Designing a minibinder for a Bradyrhizobium Mov34/MPN/PAD-1 family protein

The starting design is a 90-residue helical minibinder that rests against a Mov34/MPN/PAD-1 family protein from Bradyrhizobium, using its first two helices and neighbouring loops. All structures and changes in binding described here come from computation, not experiment.

Target sequence: MINCPVSMIDETLTFLRAAGERNSECVVLWLGRPRPEGADIVEAYLPHQIARADRFQIPPEGMDMLRTKLRSGRLMVAAQVHSHPQEAFHSKADDAWAIVRHERALSLVVPRFARDTSLANFVEQTKVFRFSDRATWDEVPRAQVVQECLRIL

Starting design: RYIDLDKLTDEEFDLLFLISVFGGLDKESFKFFYYYIKYFLKKMSDDALESFNEEERKAFRKLLKALEDNDDDLEEFFKLFKEFLRELRR

The binder's first helix lays Phe13, Phe17 and Val21 along the target helix bearing Met63, Leu66, Arg67, Leu70 and Arg71. Binder Asp10 and Asp14 form salt bridges with target Arg74, Arg67 and Arg71. From the second helix, Phe32, Phe33 and Tyr36 cover a patch around target Pro60 and Trp97. Each mutant is made from, and compared with, the best design so far, called the working design.

1. Hypothetically, would p.Leu8Tyr, p.Val21Thr and p.Phe33Ile make this binder worse or better at binding? Worse, by prediction. Binder Tyr8 keeps the loop's backbone hydrogen bond to target Arg74, but Thr21 gives up target Met63, and Ile33 loses the hold that phenylalanine had on target Pro60, Met63 and Trp97. Reduced nonpolar packing is a plausible cause, though no single mutation can be blamed.

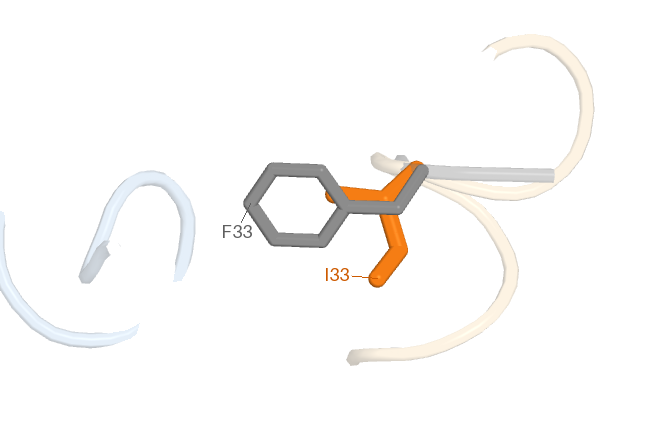
In this view of p.Phe33Ile, the old side chain (gray) is overlaid on the new (orange), and no target residue (blue in other close-ups) is near enough to appear. Here and below, any dashes link polar atoms that lie close in one sampled model; only those that persist from model to model count as bonds in the text.

2. What do p.Arg1Trp, p.Leu5Ala and p.Phe33Ala do to complex formation? It is predicted to be strongly disfavoured, with no reliable placement of the binder. Binder Arg1 only grazed the target, whereas Leu5 lay against target Pro34, Arg74 and Leu75, and Phe33 anchored the second helix. Trimming both to alanine may remove support at separate ends of the interface.

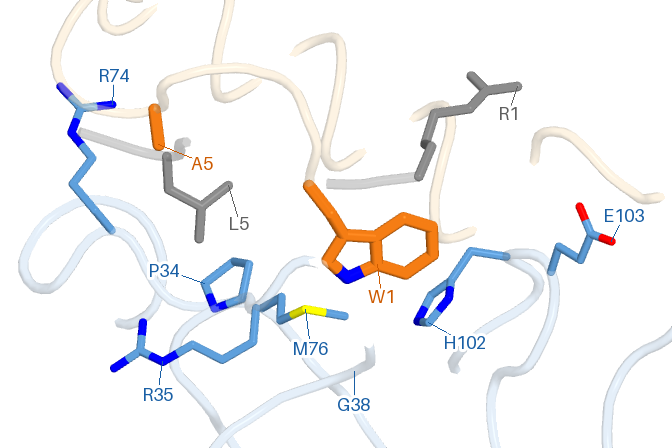
The p.Leu5Ala and p.Arg1Trp sites appear with target residues including Pro34, Arg74, His102 and Glu103.

3. Would p.Phe13Asp make the binder better? Probably not; it looks far worse, and no convincing complex is modelled. The binder's ring lay against target Leu70, Arg71 and Arg74. Aspartate might seem suited to arginines, but it probably cannot cover the leucine or their long nonpolar stems, and shielding its charge from water is costly.

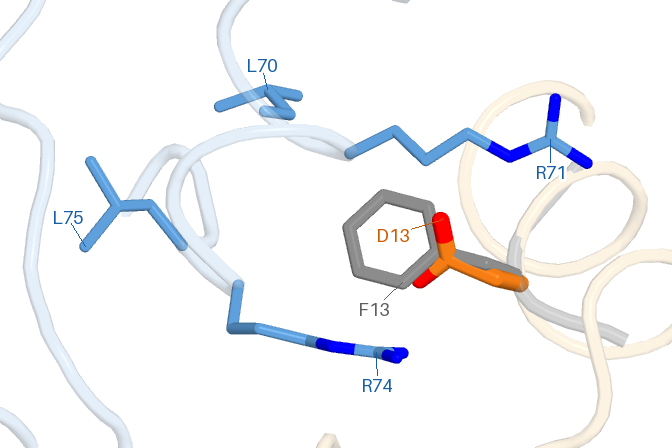
The p.Phe13Asp site is shown with target Leu70, Arg71, Arg74 and Leu75.

4. How does predicted affinity change with p.Phe32Tyr? It rises. The binder's ring stays on target Trp97 and now also meets Ala96, while binder Val21 and Phe33 pick up target Ile99, and Phe22 reaches target Met63. The hydroxyl makes no hydrogen bond to the target here, so a snugger overall fit seems the likelier explanation. Tyr32 enters the working design.

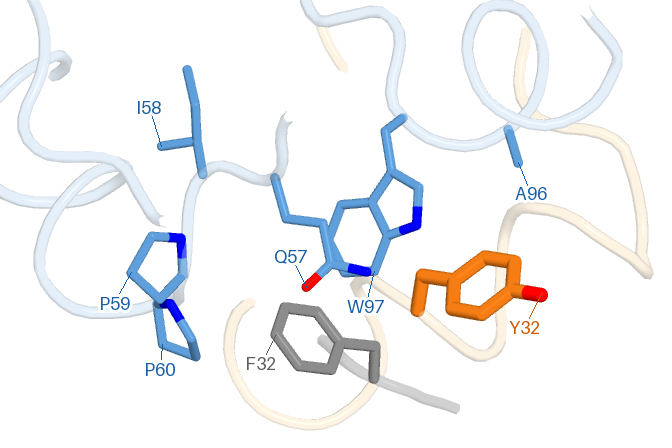
The p.Phe32Tyr site is drawn with target Gln57, Pro59, Pro60, Ala96 and Trp97.

5. Is the effect of p.Ile3Leu, p.Asp6Glu and p.Phe13Tyr on predicted affinity positive, negative or null? Negative. Binder Tyr13 retains its packing and adds hydrogen bonds to the backbone of target Leu70 and Leu75. However, Glu6 lacks the aspartate's salt bridge to target Arg33, Leu3 makes no lasting contact, and binder Tyr2 leaves target Pro34, Arg35 and Pro36. The loosened N-terminal loop may outweigh the new bonds.

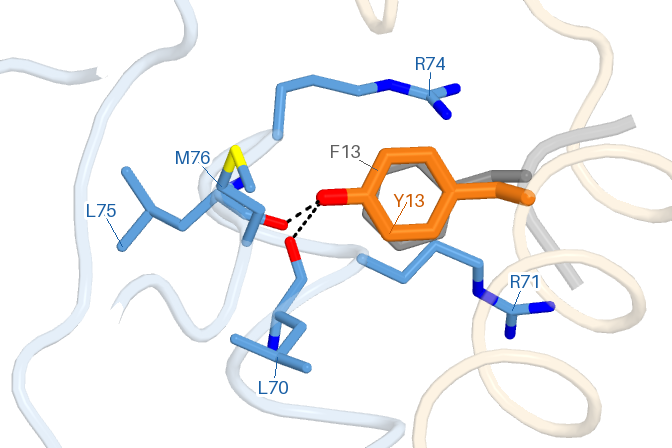
The p.Phe13Tyr site is shown among target Leu70, Arg71, Arg74, Leu75 and Met76.

6. Would p.Phe13His weaken binding or strengthen it? It is expected to strengthen it. Histidine still presents a flat ring to target Leu70, Arg71 and Arg74, and it hydrogen-bonds to Arg74 and the backbone of Leu70 and Leu75. It appears to satisfy polar groups without sacrificing packing. His13 is carried forward.

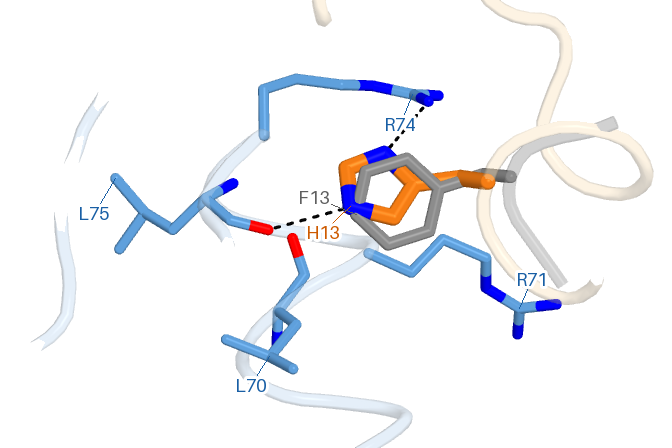
The p.Phe13His site is pictured beside target Leu70, Arg71, Arg74 and Leu75.

7. What outcome does p.Arg1Lys have for complex formation? It is predicted to leave it essentially unaffected. Neither side chain holds on to the target from the binder's tip, and the charge is conserved. The working design keeps arginine.

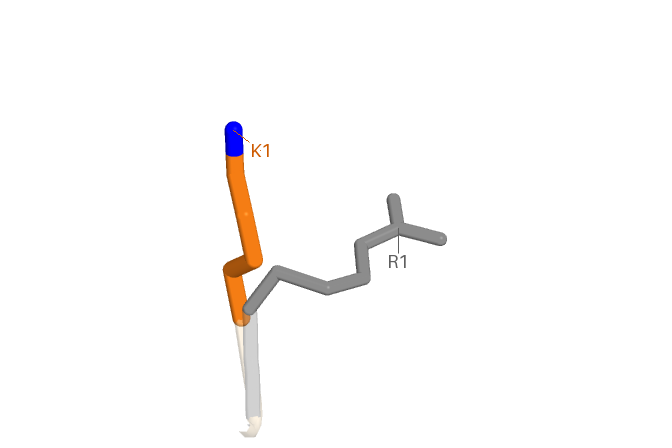
The p.Arg1Lys site is shown, with no target residue within drawing range.

8. Would p.Leu16Tyr, p.Phe33Tyr and p.Phe40Val improve the binder? Probably, yes. Binder Tyr16 reaches target Met76, where leucine had no stable contact. Tyr33 stays on target Trp97, adds Pro60 and Met63, and hydrogen-bonds to the backbone of Ile58. Val40 rests on target Arg67 as phenylalanine did. Both tyrosines plausibly extend the interface, but their shares cannot be separated. All three mutations join the working design.

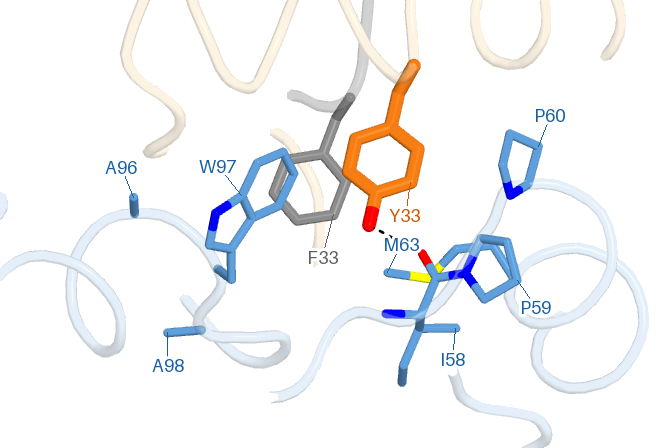
The p.Phe33Tyr site is drawn with target Ile58, Pro60, Met63 and Trp97 among its neighbours.

9. What happens to predicted affinity with p.Asp69Ser? It holds steady. This position lies in the binder's third helix, where neither residue engages the target. The mutation is not kept.

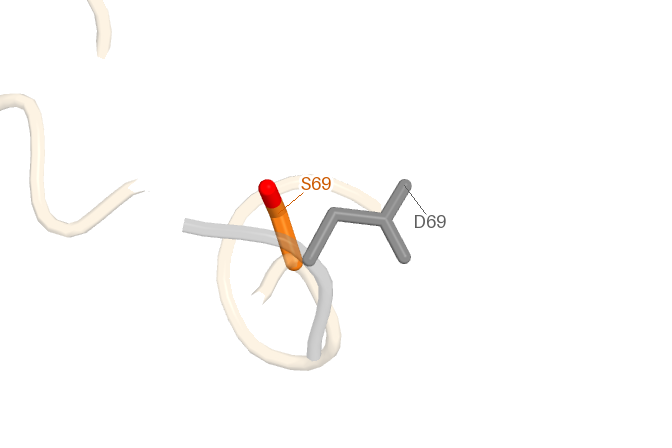
The p.Asp69Ser site appears with no target residue close enough to draw.

10. Do p.Glu12Gln, p.Ser20Thr and p.Leu25Met have a positive, negative or null effect on affinity? About null, as computed. Binder position 12 stays out of contact. Thr20 preserves serine's packing against target His102 and its backbone hydrogen bond with Arg101, while Met25 takes over leucine's place on that arginine. The working design stands.

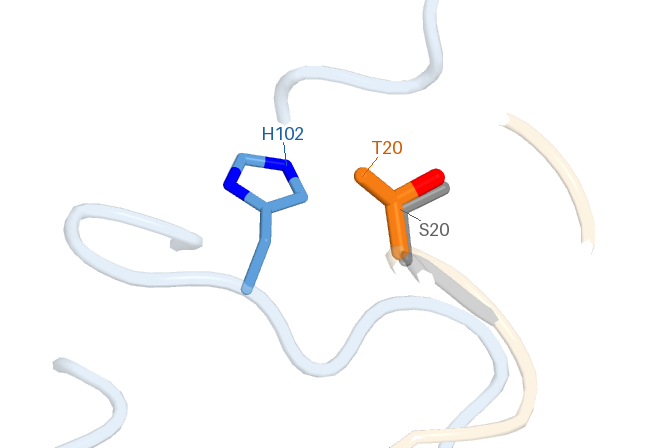
The p.Ser20Thr site is shown next to target His102.

11. Hypothetically, would the binder hold the target more or less tightly with p.Ser20Thr, p.Leu25Ile and p.Tyr36His? Less tightly, as modelled. Binder Thr20 adds a backbone bond to target His102, but Ile25 only brushes Arg101. His36 keeps target Met63 and a hydrogen bond to Asp64, yet loses tyrosine's contact with Pro60 and its bonds to Arg67 and the Asp64 backbone. Since Thr20 was tolerated in the previous mutant, suspicion falls on the shorter ring, the differently branched isoleucine, or both.

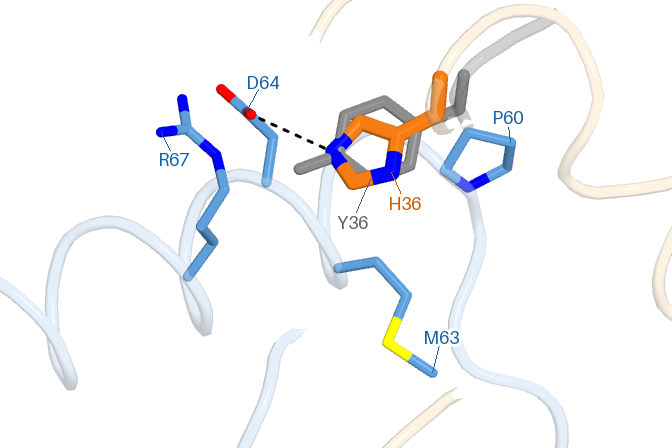
The p.Tyr36His site is seen with target Pro60, Met63, Asp64 and Arg67.

12. How does complex formation respond to p.His13Phe? It is predicted to be about unchanged. The binder loses histidine's hydrogen bonds but keeps a ring against target Leu70, Arg71 and Arg74. The contacts do not explain why histidine's earlier advantage disappears, but the ring seems to matter more than the bonds. His13 stays.

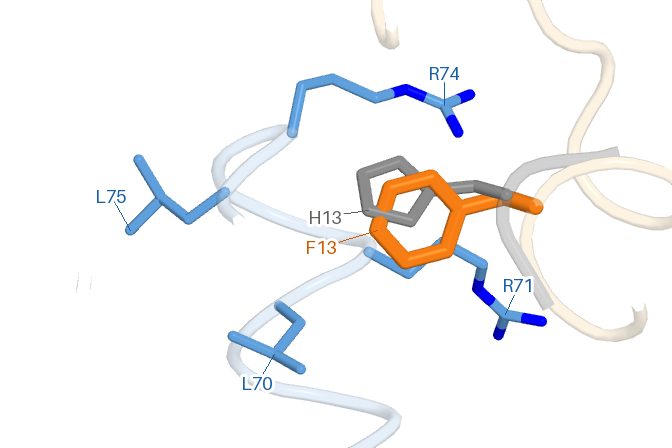
The p.His13Phe site is drawn with target Leu70, Arg71, Arg74 and Leu75.

13. Would p.Arg1Lys, p.Ser20Thr and p.Asp26Pro make a better binder? Probably, yes. Binder Lys1 remains marginal and Thr20 repeats serine's contacts. Pro26 settles against target Ala96, where aspartate had no steady partner, and binder Tyr32 gains a hydrogen bond to target Gln57. Proline may stiffen the loop leading into the second helix, but it is not tested alone, so the credit belongs to the set. All three are carried forward.

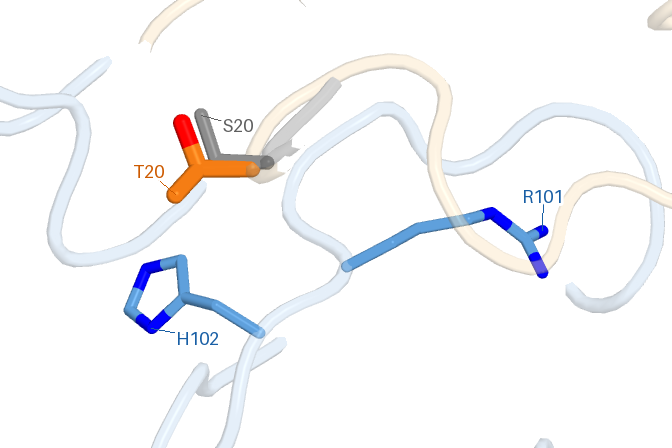
The p.Ser20Thr site is pictured with target Arg101 and His102.

14. Which way does predicted affinity move with p.Gly23Asp? It falls. Both residues make only glancing contact with target Arg101 and Phe131, so no salt bridge is gained, and binder Tyr32 lets go of target Gln57. The loop may depend on backbone angles that suit glycine, although the contacts leave the cause open. Gly23 stays.

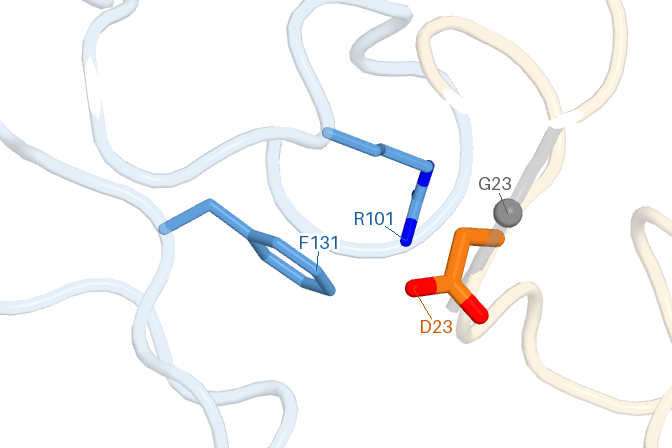
The p.Gly23Asp site is shown with target Arg101 and Phe131.

15. Is the predicted effect of p.Ser29Pro, p.Glu50Asp and p.Lys82Glu positive, negative or null? Roughly null. Binder Pro29 stays against target Trp97 and trades serine's hydrogen bond to the Ala96 backbone for packing on that residue, perhaps an even exchange. Binder positions 50 and 82 do not engage the target. None is kept.

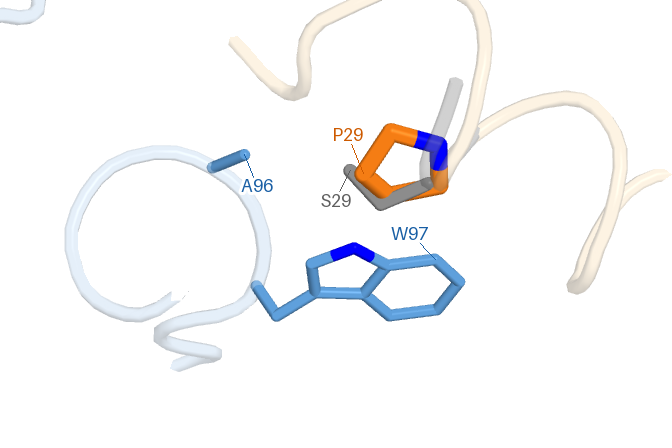
The p.Ser29Pro site is drawn beside target Ala96 and Trp97.

16. Would p.Val21Trp leave the binder worse or better at binding? Worse, according to the prediction. Tryptophan keeps valine's contacts with target Met63 and Ile99 and adds Leu66, but binder Phe17 loses Met63, and Leu8 loses its backbone bond to target Arg74. The bulky ring may nudge the first helix out of position. Val21 stays.

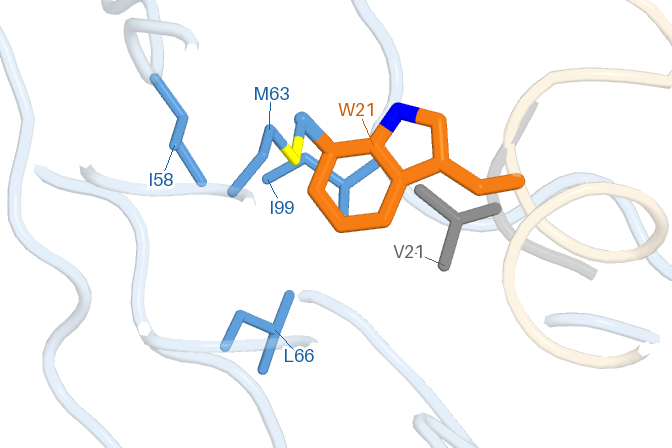
The p.Val21Trp site is shown among target Ile58, Met63, Leu66 and Ile99.

The best design overall is mutant 13, carrying p.Arg1Lys, p.Phe13His, p.Leu16Tyr, p.Ser20Thr, p.Asp26Pro, p.Phe32Tyr, p.Phe33Tyr and p.Phe40Val. It is predicted to bind far better than the starting design, with a confidently modelled interface.

Final design: KYIDLDKLTDEEHDLYFLITVFGGLPKESFKYYYYYIKYVLKKMSDDALESFNEEERKAFRKLLKALEDNDDDLEEFFKLFKEFLRELRR

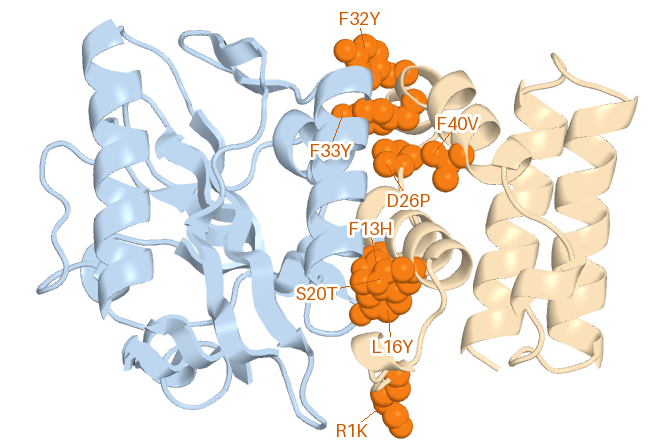
The whole final complex shows the target in pale blue and the binder in pale orange, with side chains that differ from the start as orange spheres.

What does this target want from a binder? Along its helix, the predictions favour a ring, histidine or phenylalanine, at binder position 13 and a compact nonpolar residue at 21. The binder's Phe17, the acidic Asp10 and Asp14 facing the target's arginines, and the backbone bonds from positions 20 and 24 to target Arg101 persist, though their importance is not tested directly. Around target Pro60 and Trp97, the predictions favour tyrosines at binder positions 32, 33 and 36, which combine packing with hydrogen bonds. Binder Tyr16 and Pro26 extend the contact to target Met76 and Ala96, each as part of a favourable group.

The predictions argue against aspartate at binder position 13 or 23 and tryptophan at 21. Less certainly, because these come in combinations, they discourage shrinking the side chains at 5, 33 or 36 and loosening the N-terminal loop from the target's Pro34 region.